# Editing a nanobody against a sulfurtransferase

The surface this nanobody covers is a mostly helical patch on a sulfurtransferase from a Porticoccaceae bacterium. It offers a cluster of aromatic rings, an exposed leucine and an acidic glutamate. All structures and binding effects here are predicted by computer, not measured in a laboratory.

Target: MVNSNKNLKKLDSWNSHVAEAFADELQIAFQEEHLEIVKLARSFFDEYGFSPSLRPLCKYIALNLETKKANGLYLNKLFPGSPAKNIAYIAGIPKPKNCL

Starting nanobody: QVQLQESGGGLVQAGGSLRLSCAASGSFRFILSSGWYRQAPGKQRELVAHSDLVFGTNYADSVKGRFTISRDNAKNTVYLQMNSLKPEDTAVYYCNARPIGSITSRGDYWGQGTQVTVSS

Here is the predicted structure of the unmutated complex.
């Protein structure tokens, strides 16, 4: 399945295999640590109706996972460059507004 | 599912105080966001106060400095402390909550409402 990143809506046909294919396009070796983050990004979208930028995503991670994973250094290690943008791409949700 | 029950409404003199409670029960891990809305006769329901664990708290201009939203996680209860009440605060007050932790619990839930009447 191909994520054109021009989509302005959440991709409905999404699973871990789709996510791995999207991560391959970004040359990210997709693992369980990536999957739990992109699932949370999709959950955030379900709750708020928009894709998370980095700071709100970190707060959401702290509420749902562990605080040691709720920071930009951890997320940049997993999703180098533009973490919020790359997370949204892999999660099949729209690019976040004002992402850094 | 999630059930919300408001309490604490009643009749109070202008300048007085009331504390509304909204008790949440059911299957969930935590309440992500919750809020208080009010509807006066012949008017649209309006936001009074809202609290979200990611984005923080927000108040209607008409109640800022007089009303405070808070929560007690041990009791799964959300409060609205209403001070310096005015006759224009007279309305039915509804609580709203958005839980996390169950697919069947997702979405917005509403209480039945509690009447607040402020006499001059």
């Amino acid at each position: 399945m191909v994520n054109s990143n021009k989509n302005l809506k959440k991709l409905d046909s999404w699973n871990s295999h789709v996510a791995e294919a999207f991560a391959d396009e970004l040359q990210i070796a997709f693992q369980e640590e990536h999957l739990e983050i992109v699932k949370l990004a999709r959950s955030f979208f379900d709750e708020y109706g928009f894709s998370p930028s980095l700071r709100p995503l970190c707060k959401y991670i702290a509420l749902n996972l562990e605080t040691k994973k709720a920071n930009g250094l951890y997320l940049n290690k997993l999703f180098p460059g533009s973490p919020a943008k790359n997370i949204a791409y892999i999660a099949g949700i729209p690019k976040p507004k004002n992402c850094l | 599912q999630v059930q919300l029950q408001e309490s604490g409404g009643g009749l109070v003199q202008a300048g007085g105080s009331l504390r509304l409670s909204c008790a949440a029960s059911g299957s969930f891990r935590f309440i992500l966001s919750s809020g208080w809305y009010r509807q006066a006769p012949g008017k649209q329901r309006e936001l009074v106060a809202h609290s979200d664990l990611v984005f923080g708290t927000n108040y209607a201009d008409s109640v800022k400095g007089r009303f405070t939203i808070s929560r007690d996680n041990a009791k799964n209860t959300v409060y609205l402390q209403m001070n310096s009440l005015k006759p224009e605060d007279t309305a039915v007050y509804y609580c709203n909550a958005r839980p996390i932790g169950s697919i069947t619990s997702r979405g917005d839930y509403w209480g039945q409402g509690t009447q607040v009447t402020v006499s001059s």

Numbering runs sequentially along each chain, not by an antibody scheme. Every step edits the binder and is compared with the baseline, the best design so far.

## Step 1: D52E, V54I and P99G

In CDR2, D52 hydrogen-bonds to target Y48, and V54 nestles among target Y48, P56, K59 and Y60. In CDR3, P99 grazes target E47. What happens if the first two grow and the proline becomes glycine?

Predicted affinity falls sharply, and no reliable binding pose emerges. Even one extra carbon may crowd CDR2, or glycine may loosen CDR3.

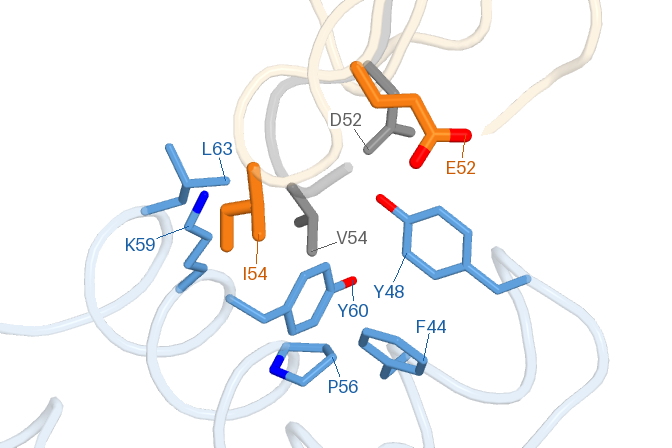
V54I and D52E overlaid on the earlier pose near target Y48, P56 and Y60, with old side chains gray, new ones orange and target residues blue. Each close-up shows one of several predicted models, with close polar atoms joined by dashes; a bond that most other predictions lack is treated as absent in the text.

## Step 2: V54I, F55V and R106I

Beside V54, binder F55 lies against target F44, Y48, F50 and P56, while R106 in CDR3 forms a salt bridge with target E47. Can branched hydrophobic residues serve at all three positions?

The result is a large predicted loss, with no dependable pose. Valine probably covers too little of the aromatic cluster, and isoleucine cannot pair with a charge.

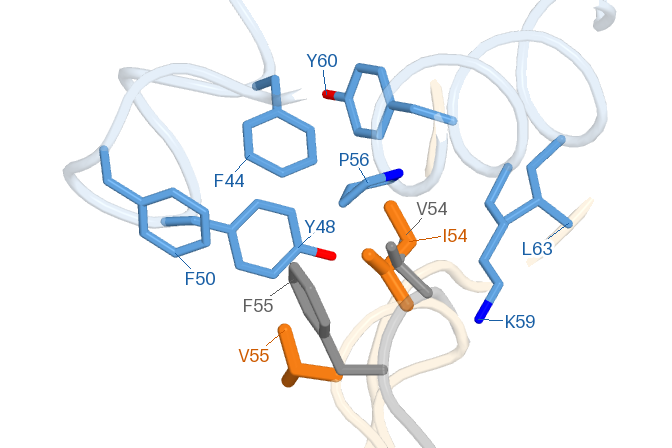
V54I and F55V beside target F44, Y48, F50 and P56.

## Step 3: L53I, F55V and R106E

Binder L53 rests on target L63. How does branching it differently combine with shrinking F55 at the aromatic cluster and reversing the charge of R106?

This variant scores far below the baseline, and its placement is uncertain. Besides the missing ring, a glutamate facing target E47 would be expected to repel it.

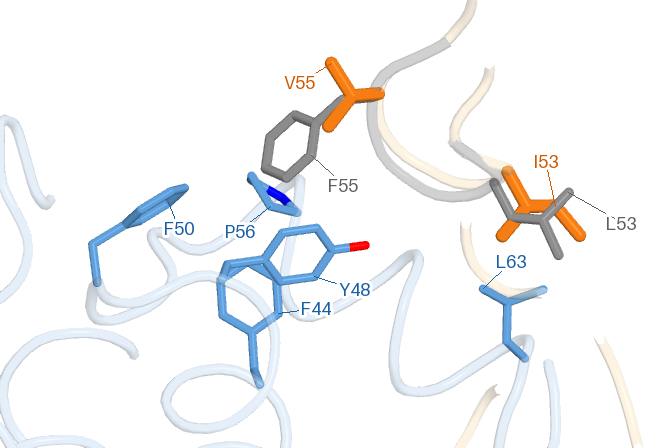
F55V and L53I overlaid on the earlier pose near target F44, Y48, F50 and L63.

## Step 4: D52V, L53M and V54M

These CDR2 neighbors span the target from Y48 to L63. Does an entirely hydrophobic trio suit them?

The combination is predicted to be strongly deleterious, leaving the pose unresolved. Valine cannot make the side-chain hydrogen bond to target Y48, and methionine may be too long for the space V54 fills.

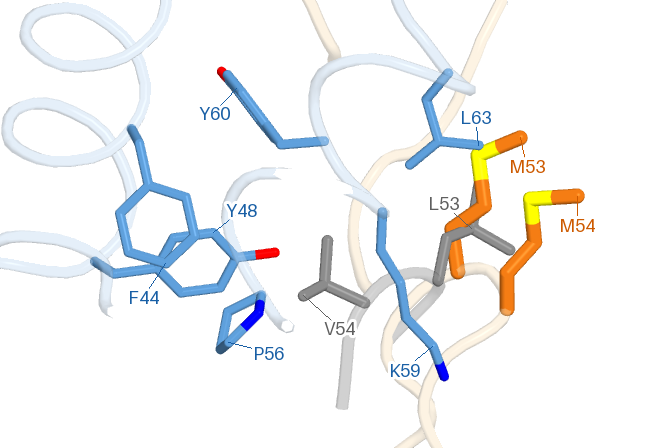
V54M and L53M overlaid on the earlier pose near target Y48, K59, Y60 and L63.

## Step 5: F30N, L32M and I100Y

In CDR1, F30 leans on target L63, and L32 touches target E47, Y48 and Y60. I100 in CDR3 also meets target E47. What follows from removing one ring, adding another and making position 32 more flexible?

Predicted affinity falls steeply, without a trustworthy pose. Lost hydrophobic cover on target L63 is one possible cause, though the three edits cannot be separated.

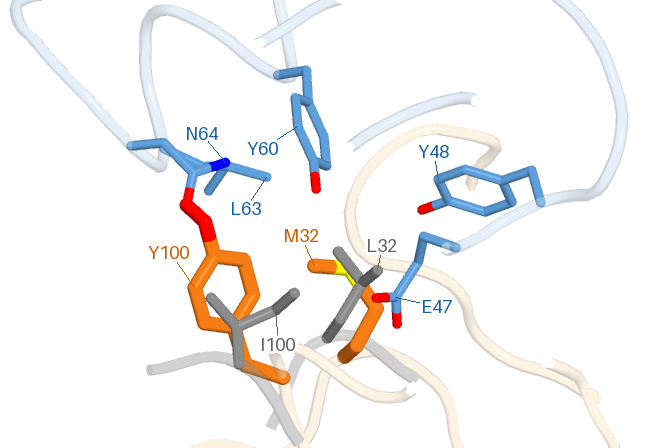
L32M and I100Y with target E47, Y48 and Y60.

## Step 6: L32D, R98F and R106K

Binder R98 and R106 both form salt bridges with target E47, and R98 also hydrogen-bonds to its backbone. Can the site take a phenylalanine and a lysine instead, with aspartate replacing nearby L32?

A large predicted loss follows, and the model finds no firm placement. Removing a positive charge while adding a negative one likely makes the binder a poor partner for target E47.

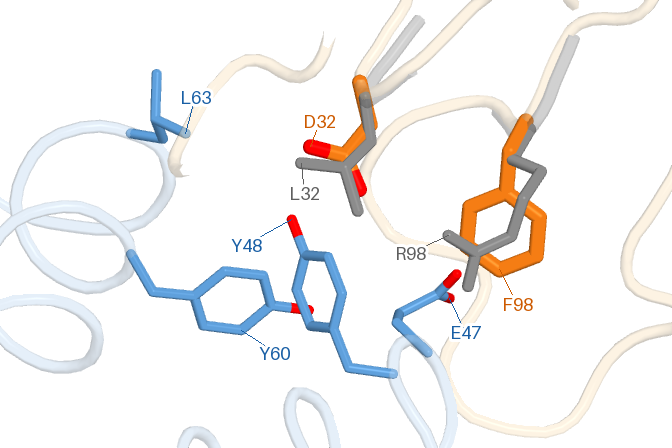
L32D and R98F overlaid on the earlier pose near target E47, Y48 and Y60.

## Step 7: L32S, L53I and R106Y

L32 lies against the target's tyrosines, L53 against its L63 and R106 against its E47. How do serine, isoleucine and tyrosine compare?

They score far below the baseline and yield no convincing complex. Serine probably leaves a gap, while tyrosine gives up a salt bridge.

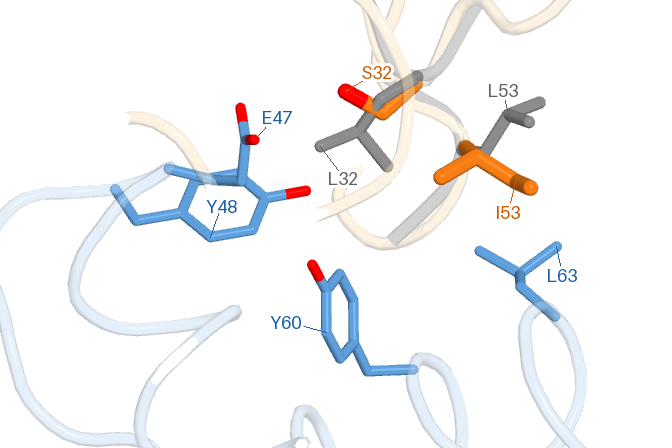
L32S and L53I overlaid on the earlier pose near target Y48, Y60 and L63.

## Step 8: F30Q, V54P and R106Y

What if F30, on target L63, turns polar, V54, beside target Y48 and P56, becomes proline, and R106, paired with target E47, becomes tyrosine?

Predicted affinity falls a long way, and the pose is unclear. Proline may distort CDR2, on top of the lost ring and charge.

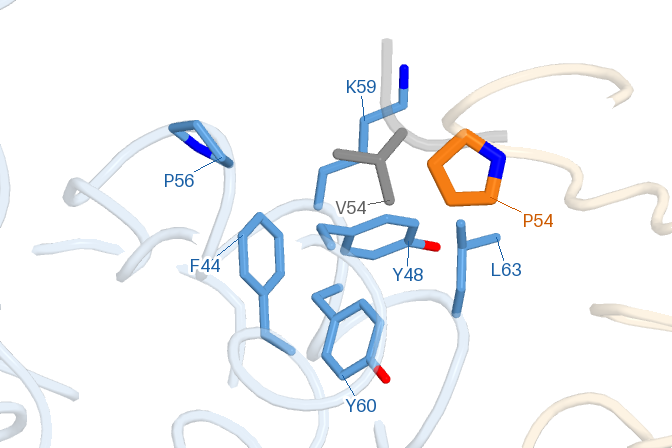
V54P among target Y48, P56, K59 and Y60.

## Step 9: S34A, L53Q and P99V

S34 in CDR1 has no stable target contact, L53 rests on target L63, and P99 only brushes target E47. What do alanine, glutamine and valine bring?

They bring a predicted gain, and all three edits enter the baseline. Q53 still lies on target L63, while A34 and V99 make no lasting contact. Elsewhere, binder I103 now reaches target K39 and L40, and R29 hydrogen-bonds to the backbone of target N64. R98 loses its hydrogen bond to the target E47 backbone, and I100 stops packing on that residue. Replacing the proline may let CDR3 settle differently, but no edit is tested alone.

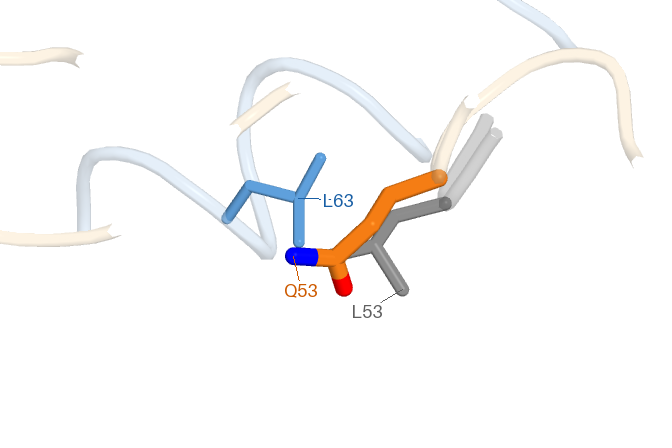
L53Q next to target L63.

## Step 10: L32M, S33W and D52G

L32 now touches target E47 and Y60, its neighbor S33 has no regular contact, and D52 still bonds to target Y48. How does the design take more bulk in CDR1 and a glycine in CDR2?

The set is predicted to be strongly deleterious, with no settled pose. Glycine removes the hydrogen-bonding side chain, and tryptophan may crowd the loops.

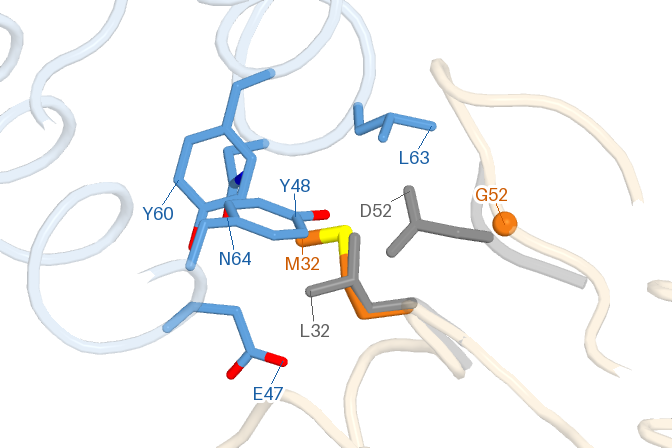
L32M and D52G overlaid on the earlier pose near target E47, Y48 and Y60.

## Step 11: L32P, S102N and R106T

In this baseline, R106 hydrogen-bonds to target S43 and forms salt bridges with target D46 and E47. Can threonine stand in, alongside proline for L32 at target Y60 and asparagine for the noncontacting S102?

The variant scores far below the baseline and cannot be placed with confidence. Threonine lacks arginine's reach and charge, and proline may bend CDR1.

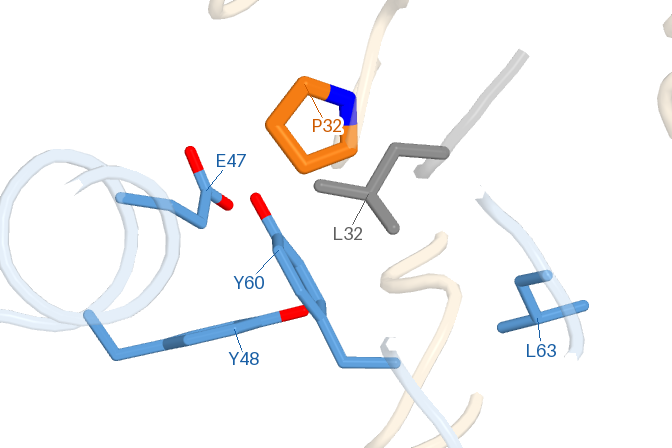
L32P near target E47, Y48 and Y60.

## Step 12: F30R, L32V and R98Q

F30 covers target L63 and N64, L32 meets target E47 and Y60, and R98 pairs with target E47. What comes of moving a positive charge from position 98 to 30 and shortening L32?

Predicted affinity falls heavily, with no reliable pose. The charge presumably moves from an acidic partner to a surface with little use for it.

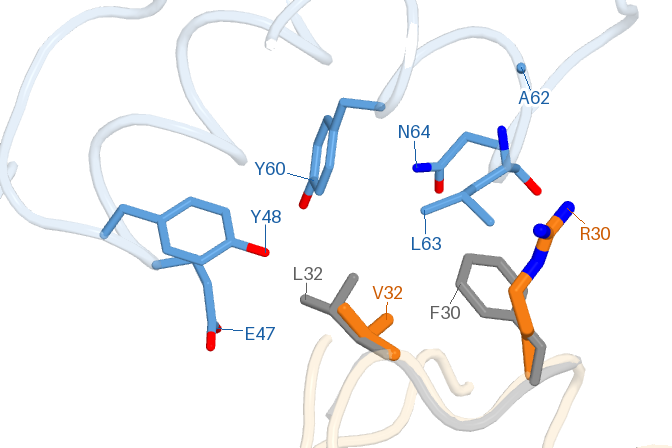
L32V and F30R overlaid on the earlier pose near target E47, Y60, L63 and N64.

## Step 13: F30N, S102Y and I103K

F30 sits on target L63 and N64, I103 sits on target K39 and L40, and S102 has no stable partner. Do polar replacements suit the two hydrophobic positions, with a tyrosine at 102?

The outcome is a large predicted loss. N30 only skims target L63, and neither Y102 nor K103 holds a contact, although binder I100 gains one with target N64. Hydrophobic packing seems to be lost at both sites, and target K39 may repel the new lysine.

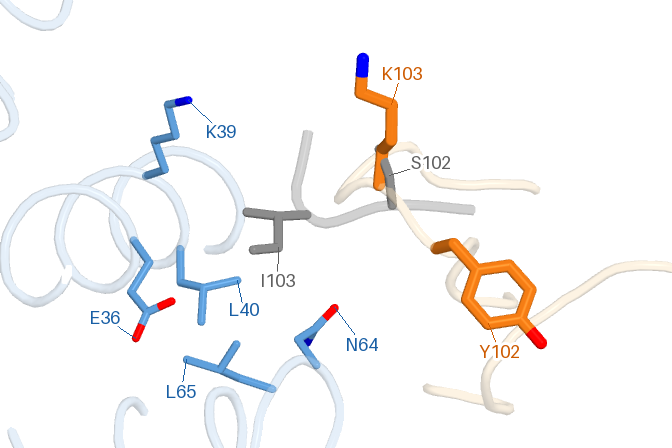
I103K and S102Y near target E36, K39 and L40.

## Step 14: R29M, F55L and R106H

R29 bonds to the backbone of target N64, F55 fills the aromatic cluster, and R106 engages target S43, D46 and E47. Are methionine, leucine and histidine close enough substitutes?

Together they are predicted to be strongly deleterious, and the pose is in doubt. Leucine lacks a flat ring, methionine lacks arginine's hydrogen-bond donors, and histidine is short and mostly uncharged.

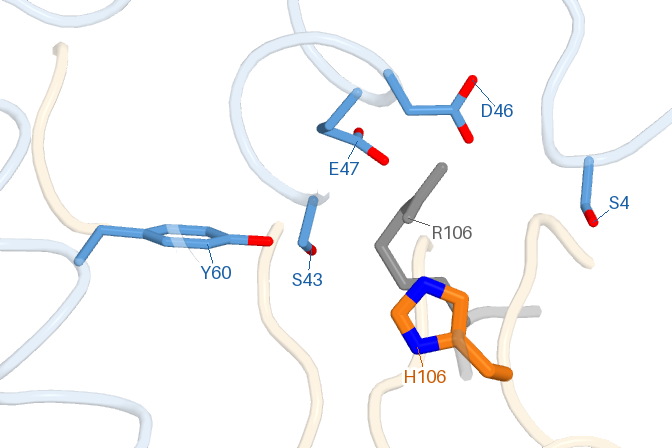
R106H overlaid on the earlier pose near target S43, D46 and E47.

## Step 15: I100F, G101F and S105E

I100 lightly touches target Y60 and N64, while G101 and S105 have no consistent contacts. How does CDR3 fare with two phenylalanines and a glutamate?

Predicted affinity rises, and this becomes the baseline. F100 packs against target E47 and Y60, while binder L32 loses its contact with Y60. Binder I103 adds target N64, and R106 hydrogen-bonds to the backbone of target S43.

The ring at 100 may fill the space better, although tyrosine there was part of a large predicted loss in step 5, with different companion edits. F101 and E105 make no sustained target contact, so contacts do not explain any share they have in the gain.

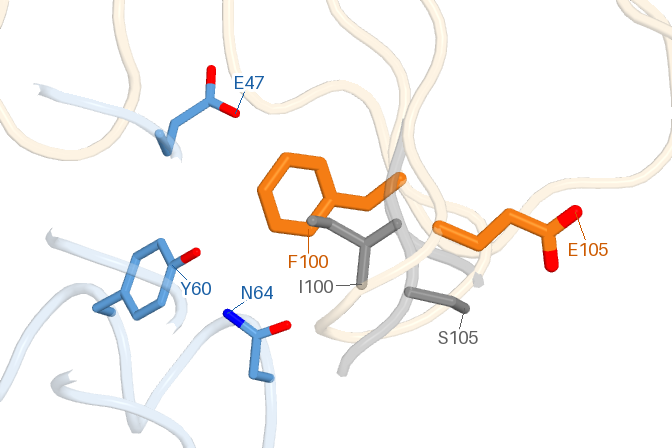
I100F and S105E with target E47, Y60 and N64.

## Step 16: R29Y, Q53R and R98Y

R29 bonds to target N64, Q53 lies on target L63, and R98 pairs with target E47. What if both arginines become tyrosines and a new one appears at 53?

The design scores far below the baseline, with no credible pose. Tyrosine cannot keep the salt bridge, and R53 may bring an unpaired charge to target L63.

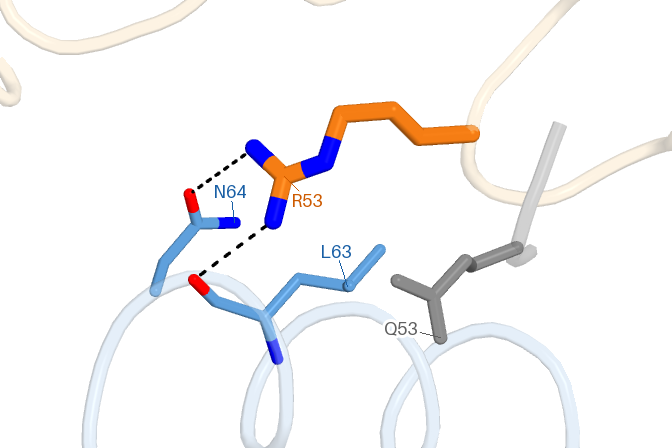
Q53R beside target L63 and N64.

## Step 17: L32R, V54S and F100L

L32 touches target E47, and F100 touches both it and target Y60. V54 packs against target Y48, P56 and K59, with a backbone hydrogen bond to K59. How do an added charge and two smaller side chains fare?

Predicted affinity falls sharply, and no clear pose remains. Arginine could in principle pair with target E47 but may not fit, while serine and leucine probably leave packing gaps.

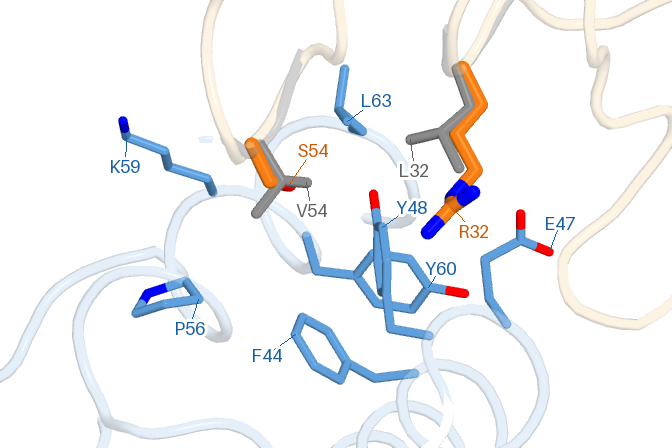
V54S and L32R overlaid on the earlier pose near target E47, Y48, P56 and Y60.

## What this target wants

The best design comes from step 15 and carries S34A, L53Q, P99V, I100F, G101F and S105E. It scores far above the start, and its interface is predicted with confidence.

Final nanobody: QVQLQESGGGLVQAGGSLRLSCAASGSFRFILSAGWYRQAPGKQRELVAHSDQVFGTNYADSVKGRFTISRDNAKNTVYLQMNSLKPEDTAVYYCNARVFFSITERGDYWGQGTQVTVSS

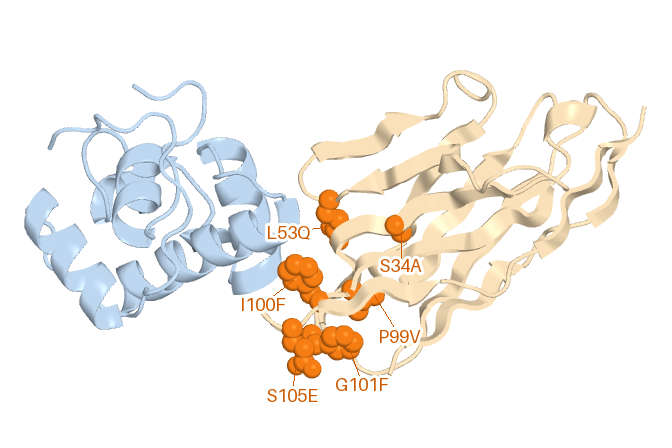
The final complex, with the target pale blue, the binder pale orange and side chains that differ from the start as orange spheres.

Because edits always come in groups, the preferences at single positions are inferences. In CDR2, the predictions favor an aromatic F55 against target F44, Y48, F50 and P56, a compact V54 beside it, and D52 hydrogen-bonding to target Y48. Around target E47, they favor long, positive side chains at binder positions 98 and 106, with leucine at 32. Binder F30 and Q53 cover target L63, and R29 bonds to target N64.

Both predicted gains leave that core's side chains intact apart from position 53, and both include CDR3 edits at residues with little or no contact. The favored loop presents hydrophobic side chains, F100 to target E47 and Y60 and I103 to target K39, L40 and N64. The predictions argue against removing the arginines near target E47, placing acids against it, shrinking F55, resizing V54, or making binder positions 30 and 103 polar.